Scientist: The target is the tail terminator, with this sequence: MTHLPSTEAAVTALRAIAAEYAREIEVTHDIGADQTSRRTSAGVGVTADPDGSLPHEAHVELGGRPNVRVRLYPDEDALITVDGVECPDIDRDDVPAFLRSLYDGHAWVKARRFPPGHFLMVPLPRDRVHKEYILVGLSPWLARRTR

The starting minibinder is: GPSPEERAEQLALMLYLFGIAESWIRDFPREFPDVPLPDKFYEFRAELAALIAAGDFEEFMRVYKAFIRAFSALVDELTGEDEADLEEYRRRNR

Computed backbone of the complex, before any changes:
Amino acid sequence: MTHLPSTEAAVTALRAIAAEYAREIEVTHDIGADQTSRRTSAGVGVTADPDGSLPHEAHVELGGRPNVRVRLYPDEDALITVDGVECPDIDRDDVPAFLRSLYDGHAWVKARRFPPGHFLMVPLPRDRVHKEYILVGLSPWLARRTR
Amino acid sequence: GPSPEERAEQLALMLYLFGIAESWIRDFPREFPDVPLPDKFYEFRAELAALIAAGDFEEFMRVYKAFIRAFSALVDELTGEDEADLEEYRRRNR
């Protein structure tokens, strides 16, 4: 597992994945309404990430099927949305593996008797599977992955 | 704010999702007759009902997702479903 020390490192990894899987990518860095005061924020207890960049939020969209959006928070947390299925609390270091599981076809949709519904199942390293309840209807991509 | 049409759609969705939450709570003792449902799930139900009455769609959705996660985690613990899911993955991807 490759450690991602910053939002900038994560964006670089996502650009590499987008190129590898031939996905359109759009990146928006959200520095916030206080961009002009970034130097003063650094002086008020904001610690730079290990690579020297300032902590910030970024939003990454990878097009195609499935559509994937990644919200990178200033800390080591991420939100990945797969065709509208929001998967919060993803470790930033797991984001590349999560995407590779989707694009390599290892993810599936499990129908469940109780509680009734469908769950997006995304394998992660070290014998983990992210399970996410699908709140809305199944996209065509999700439907094809249903058992 | 949302248009009257959007407001009606939000209310319909909140009522639909609330019905799902109620059905999960109602059916839990049938699925697990020896396990009392923790009080927090009844507290979730009361909070969701109050949020519908207030028309607070954004907070309703946040609390509803928290309910889904907590309820699903409890059932996963009781059934060992997490380990079964991992074994199924391993079988499929040998």

Colleague: Every structure and binding effect here is computed, not measured.

Scientist: Is predicted binding lower or higher after the binder mutations G19A, K65I and D82N?

Colleague: Essentially the same, so the start remains the working design. Position 19 in helix 1 makes no steady target contact. Position 65 in helix 3 loses its salt bridge to target E86 and packing on L135, and 82 in helix 4 loses its bridge to target K131. Those contacts seem dispensable here.

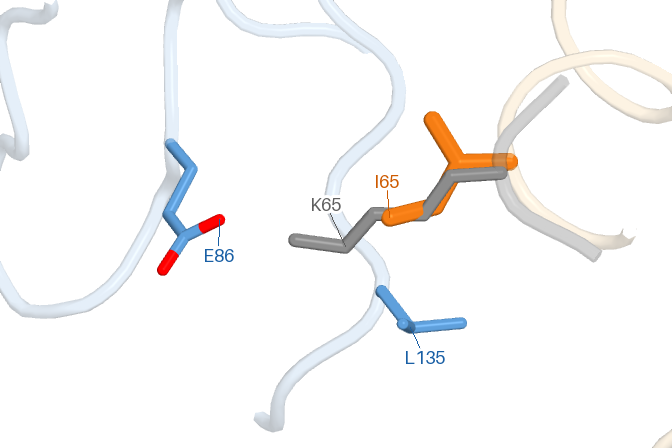
K65I near target E86 and L135, with the old side chain gray, the new one orange and target residues blue. Each close-up shows one of several predicted models, with close polar atoms joined by dashes; some don't hold up in repeat predictions, and the text doesn't count them.

Scientist: Could F18H cost the binder some of its grip?

Colleague: No, the predicted grip stays as before, and F18 stays too. Neither ring steadily touches the target from this helix 1 position.

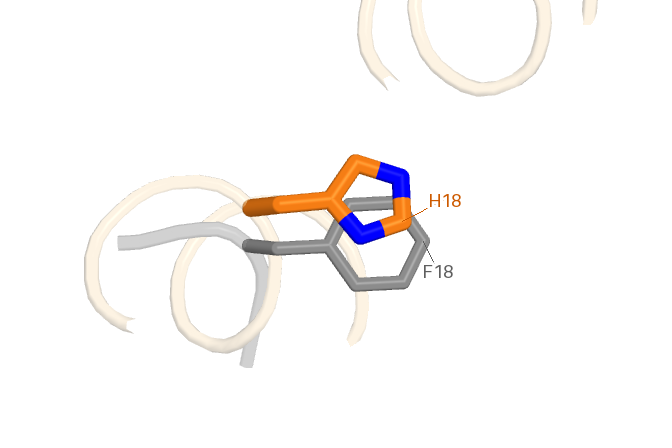
F18H, with no target residue close enough to draw.

Scientist: Tell me plainly whether F28H with D76P helps or harms binding.

Colleague: It harms predicted binding badly and is dropped. F28 in helix 1 lies against target F114, while D76 in helix 3 pairs with target R112 and K131. The variant cannot be placed reliably, so its contacts are unknown. Histidine is more polar, and proline removes the charge and may disrupt the helix; either could be responsible.

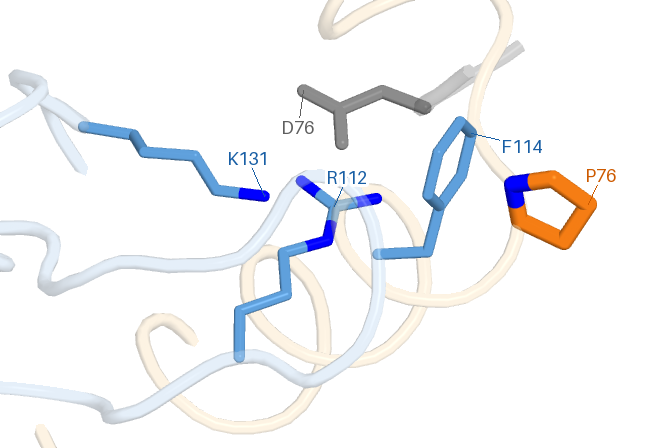
D76P laid onto the earlier design's pose, near target R112, F114 and K131.

Scientist: Is binding lower or higher after E22Q, F32I and I68V?

Colleague: Neither, in the prediction, so none is kept. Position 22 in helix 1 has no lasting contact, loop residue 32 lets go of target F114, and the smaller valine at 68 in helix 3 still reaches target Y133.

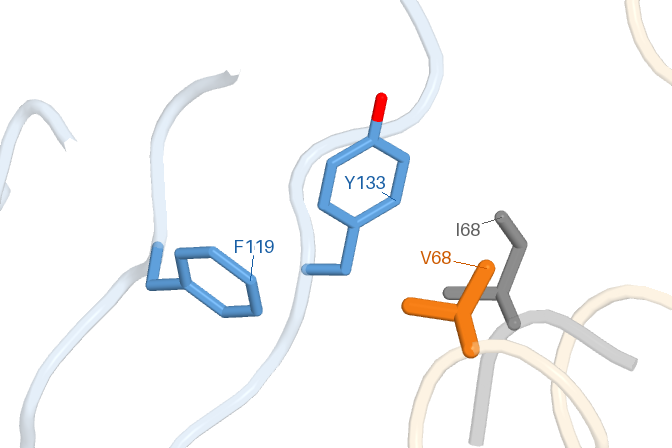
I68V near target F119 and Y133.

Scientist: Could N93F loosen the binder's hold?

Colleague: No, the modelled hold is much the same, and N93 remains. This helix 4 position trades a hydrogen bond to target H106 for packing against it, apparently an even exchange.

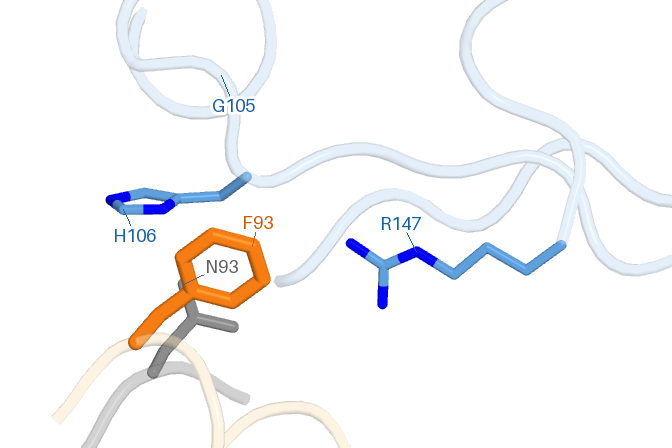
N93F near target G105, H106 and R147.

Scientist: Does R92W help or harm?

Colleague: Neither, really, as computed, so it is set aside. R92 in helix 4 rests against target R147 despite their like charges. Tryptophan removes that repulsion but only grazes R147, so the effects may cancel.

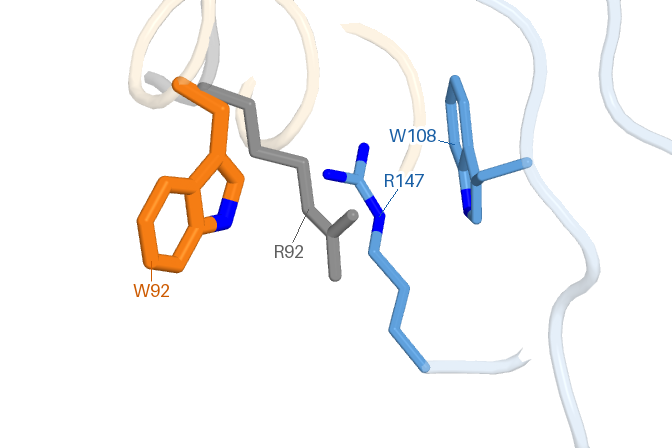
R92W near target W108 and R147.

Scientist: Is binding weaker or stronger after Y89K?

Colleague: It is predicted to be about level, so Y89 stays. Lysine preserves this helix 4 position's packing on target W108 and P123, adds V129 and hydrogen-bonds to the L124 backbone, while neighbouring contacts shift. Its long carbon chain may stand in for the ring.

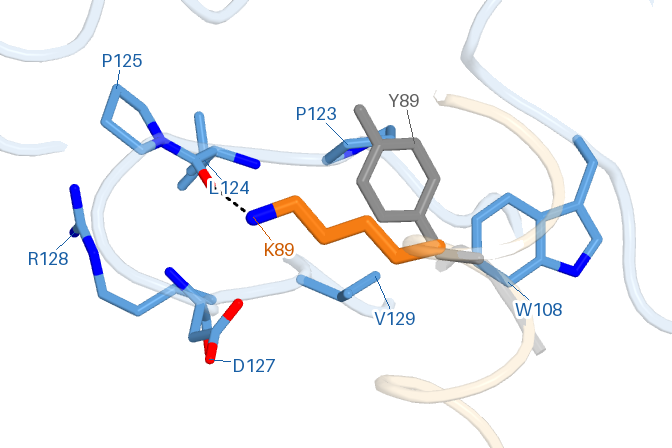
Y89K near target W108, P123, L124 and V129.

Scientist: Could D82N with Y89F cost some grip?

Colleague: No, the expected grip is about the same, and neither is kept. Binder N82 merely brushes target K131, while F89 still sits on target W108 and P123. Neither the salt bridge nor the tyrosine hydroxyl looks essential.

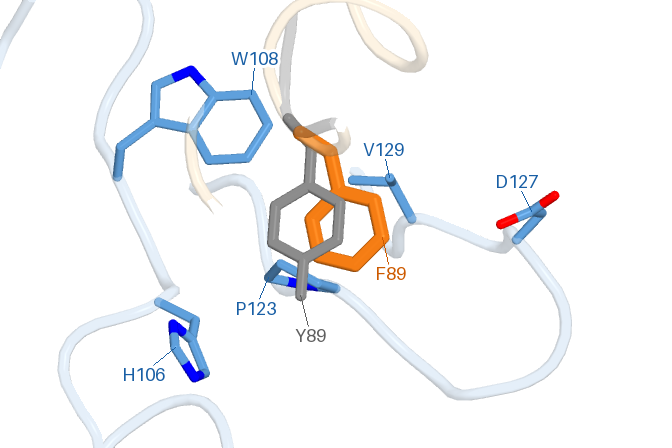
Y89F near target H106, W108 and P123.

Scientist: Tell me whether E31Y helps or harms.

Colleague: Neither, by prediction, so E31 remains. This helix 1 position loses its salt bridge to target R113 but still packs against F114, where the ring may make up the difference.

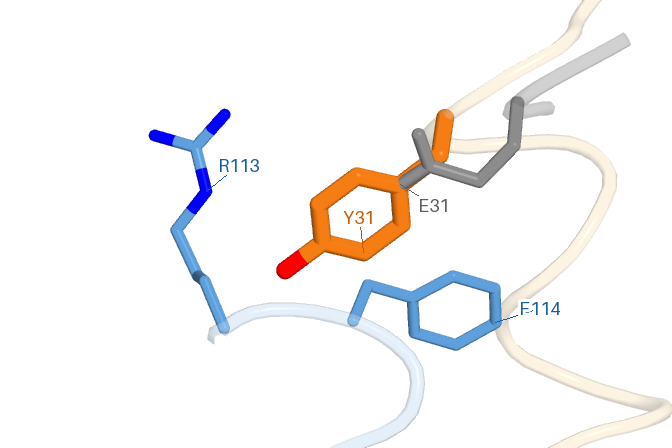
E31Y near target R113 and F114.

Scientist: Is binding lower or higher after I68T, S72I and N93L?

Colleague: Predicted binding is higher, and this becomes the working design. In helix 3, T68 keeps target Y133, and I72 reaches target P115 and K131 as well as F119, which serine already touches. Binder L93 packs against target H106 instead of hydrogen-bonding. Elsewhere, binder K65 switches its salt bridge from target E86 to E132. Fuller nonpolar packing at 72 is a plausible reason, but this step isolates no single mutation.

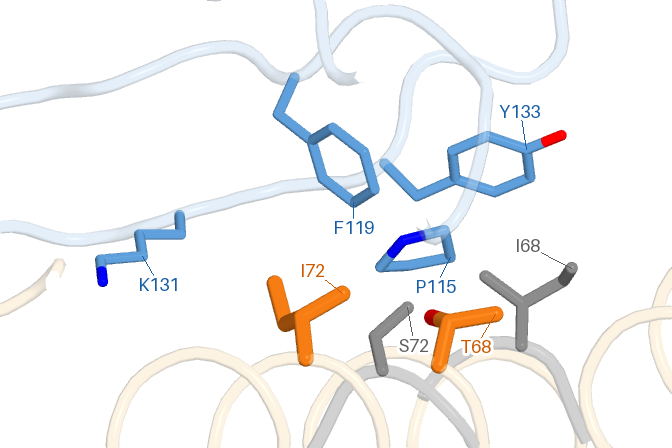
S72I and I68T near target P115, F119, K131 and Y133.

Scientist: Could D82M with L86I cost some grip?

Colleague: Yes, the modelled grip loosens, so both are dropped. Position 82 gives up target K131 and scarcely reaches V129, while 86, also in helix 4, stays against target D127. Among other shifts, binder L17 loses target L135. Since earlier variants with D82N tolerate losing the K131 bridge, that loss alone is an unconvincing explanation.

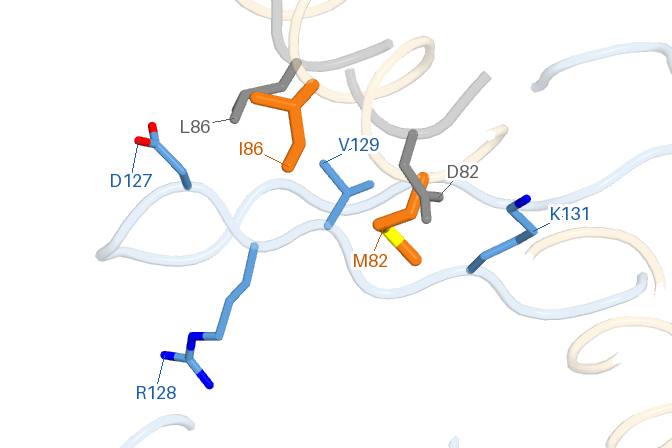
L86I and D82M near target D127, R128, V129 and K131.

Scientist: Plainly, does R69M with R90A help or harm?

Colleague: It harms computed binding, so both arginines stay. R69 in helix 3 bridges to target D89 and E132, and holds P88 through packing and a backbone hydrogen bond. R90 in helix 4 pairs with target D127. Neither replacement keeps a steady contact. These target acids probably favor positive partners, though the mutations' effects cannot be separated.

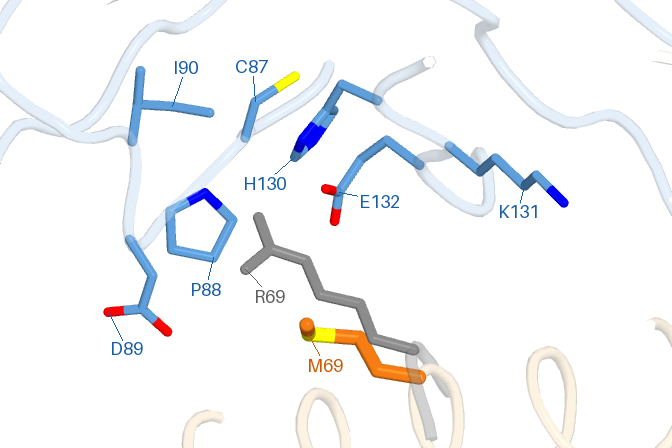
R69M near target P88, D89 and E132.

Scientist: Is binding lower or higher after Y16R?

Colleague: Higher, in the prediction, and R16 joins the working design. Neither side chain at this helix 1 position steadily touches the target, so the contacts do not explain the gain.

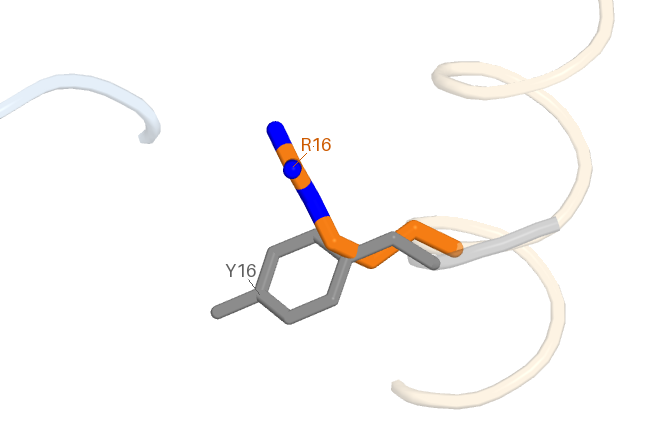
Y16R, with no target residue close enough to draw.

Scientist: Could Y89F on its own loosen the hold now?

Colleague: No, the predicted hold stays as before, and tyrosine is retained. Either ring lies against target H106 and P123, again suggesting that the hydroxyl adds little.

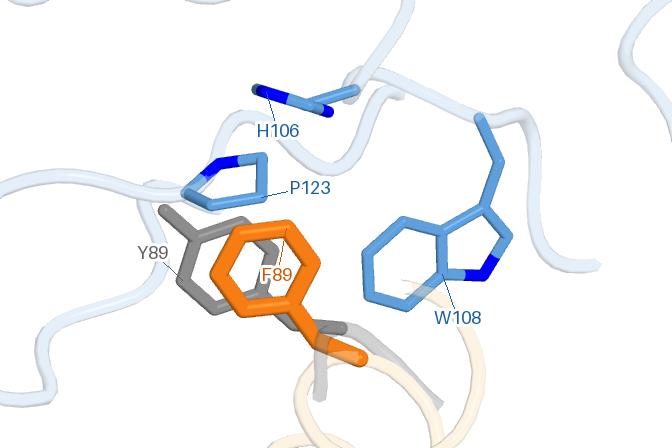
Y89F near target H106, W108 and P123.

Scientist: Does D85E help or harm?

Colleague: It harms predicted binding greatly and is rejected. D85 in helix 4 nestles against target W108 and M121 and bridges to K110 and K131. Glutamate keeps those bridges and adds target R112, but leaves W108. Farther away, binder L17, W24 and Y64 lose target L135, F119 and Y133 respectively, though other contacts form. The longer side chain may shift how the whole binder sits, at a cost an extra salt bridge cannot repay.

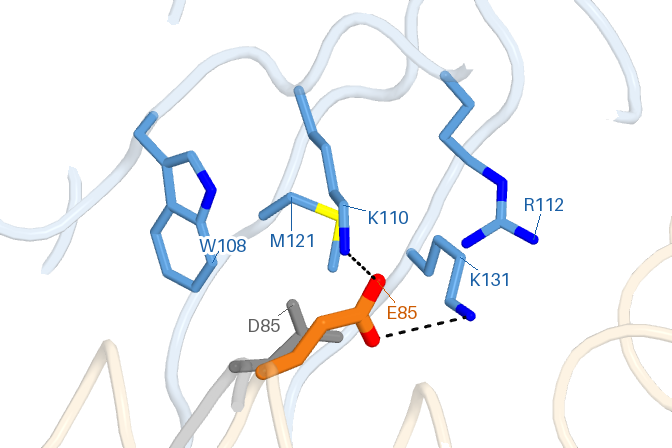
D85E near target W108, K110, R112, M121 and K131.

Scientist: Is binding lower or higher after K65I and E88F?

Colleague: Higher, as modelled, and both are carried forward. Binder I65 keeps only its packing on target P88, giving up the E132 salt bridge and backbone hydrogen bonds to E86 and Y133. In helix 4, F88 stays on target W108 and packs against R147 instead of forming a salt bridge. An aromatic ring suits the flat faces of tryptophan and arginine, which may explain the gain, but neither mutation is tried alone.

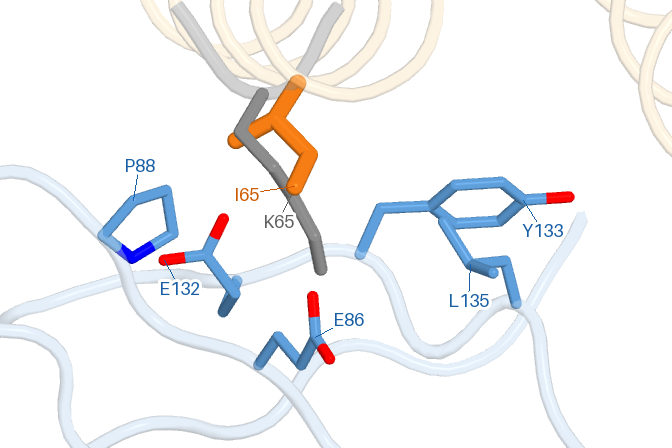
K65I near target E86, P88, E132, Y133 and L135.

Scientist: Which design is best overall?

Colleague: The one carrying Y16R, K65I, I68T, S72I, E88F and N93L. It is predicted to bind far better than the start, with a confidently modelled interface: GPSPEERAEQLALMLRLFGIAESWIRDFPREFPDVPLPDKFYEFRAELAALIAAGDFEEFMRVYIAFTRAFIALVDELTGEDEADLEFYRRRLR

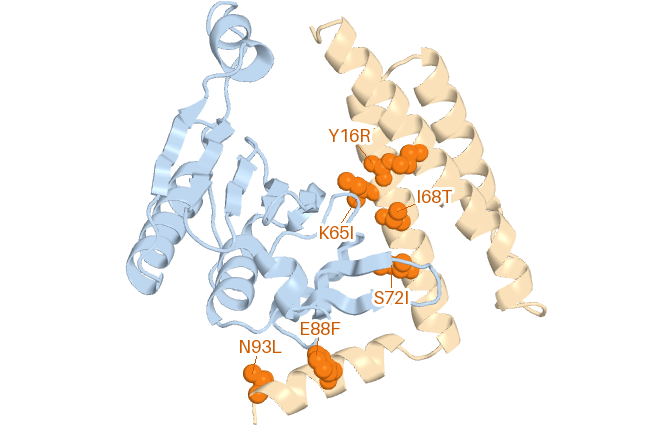
The final complex, with the target pale blue, the binder pale orange and side chains that differ from the start as orange spheres.

Scientist: What does this target want from a binder?

Colleague: The predictions favor nonpolar packing flanked by matched charges. Binder W24, F28, F71, I72 and V75 cover the target patch of F114, P115 and F119, while binder Y64 and T68 meet target Y133. In helix 4, aromatic residues at 88 and 89 and leucine at 93 cover target H106, W108, P123 and R147, though lysine also serves at 89.

They also favor binder arginines at 69 and 90, facing target E132 and D127, an acid at 76 facing target R112 and K131, and the short aspartate at 85 facing target K110. Several of these preferences rest on combined mutations or contacts alone. Arginine at binder position 16 is favored for no evident reason, and the salt bridges from 31, 65 and 88 appear replaceable. Avoid lengthening 85 to glutamate, removing the arginines at 69 and 90 together, and pairing F28H with D76P or D82M with L86I.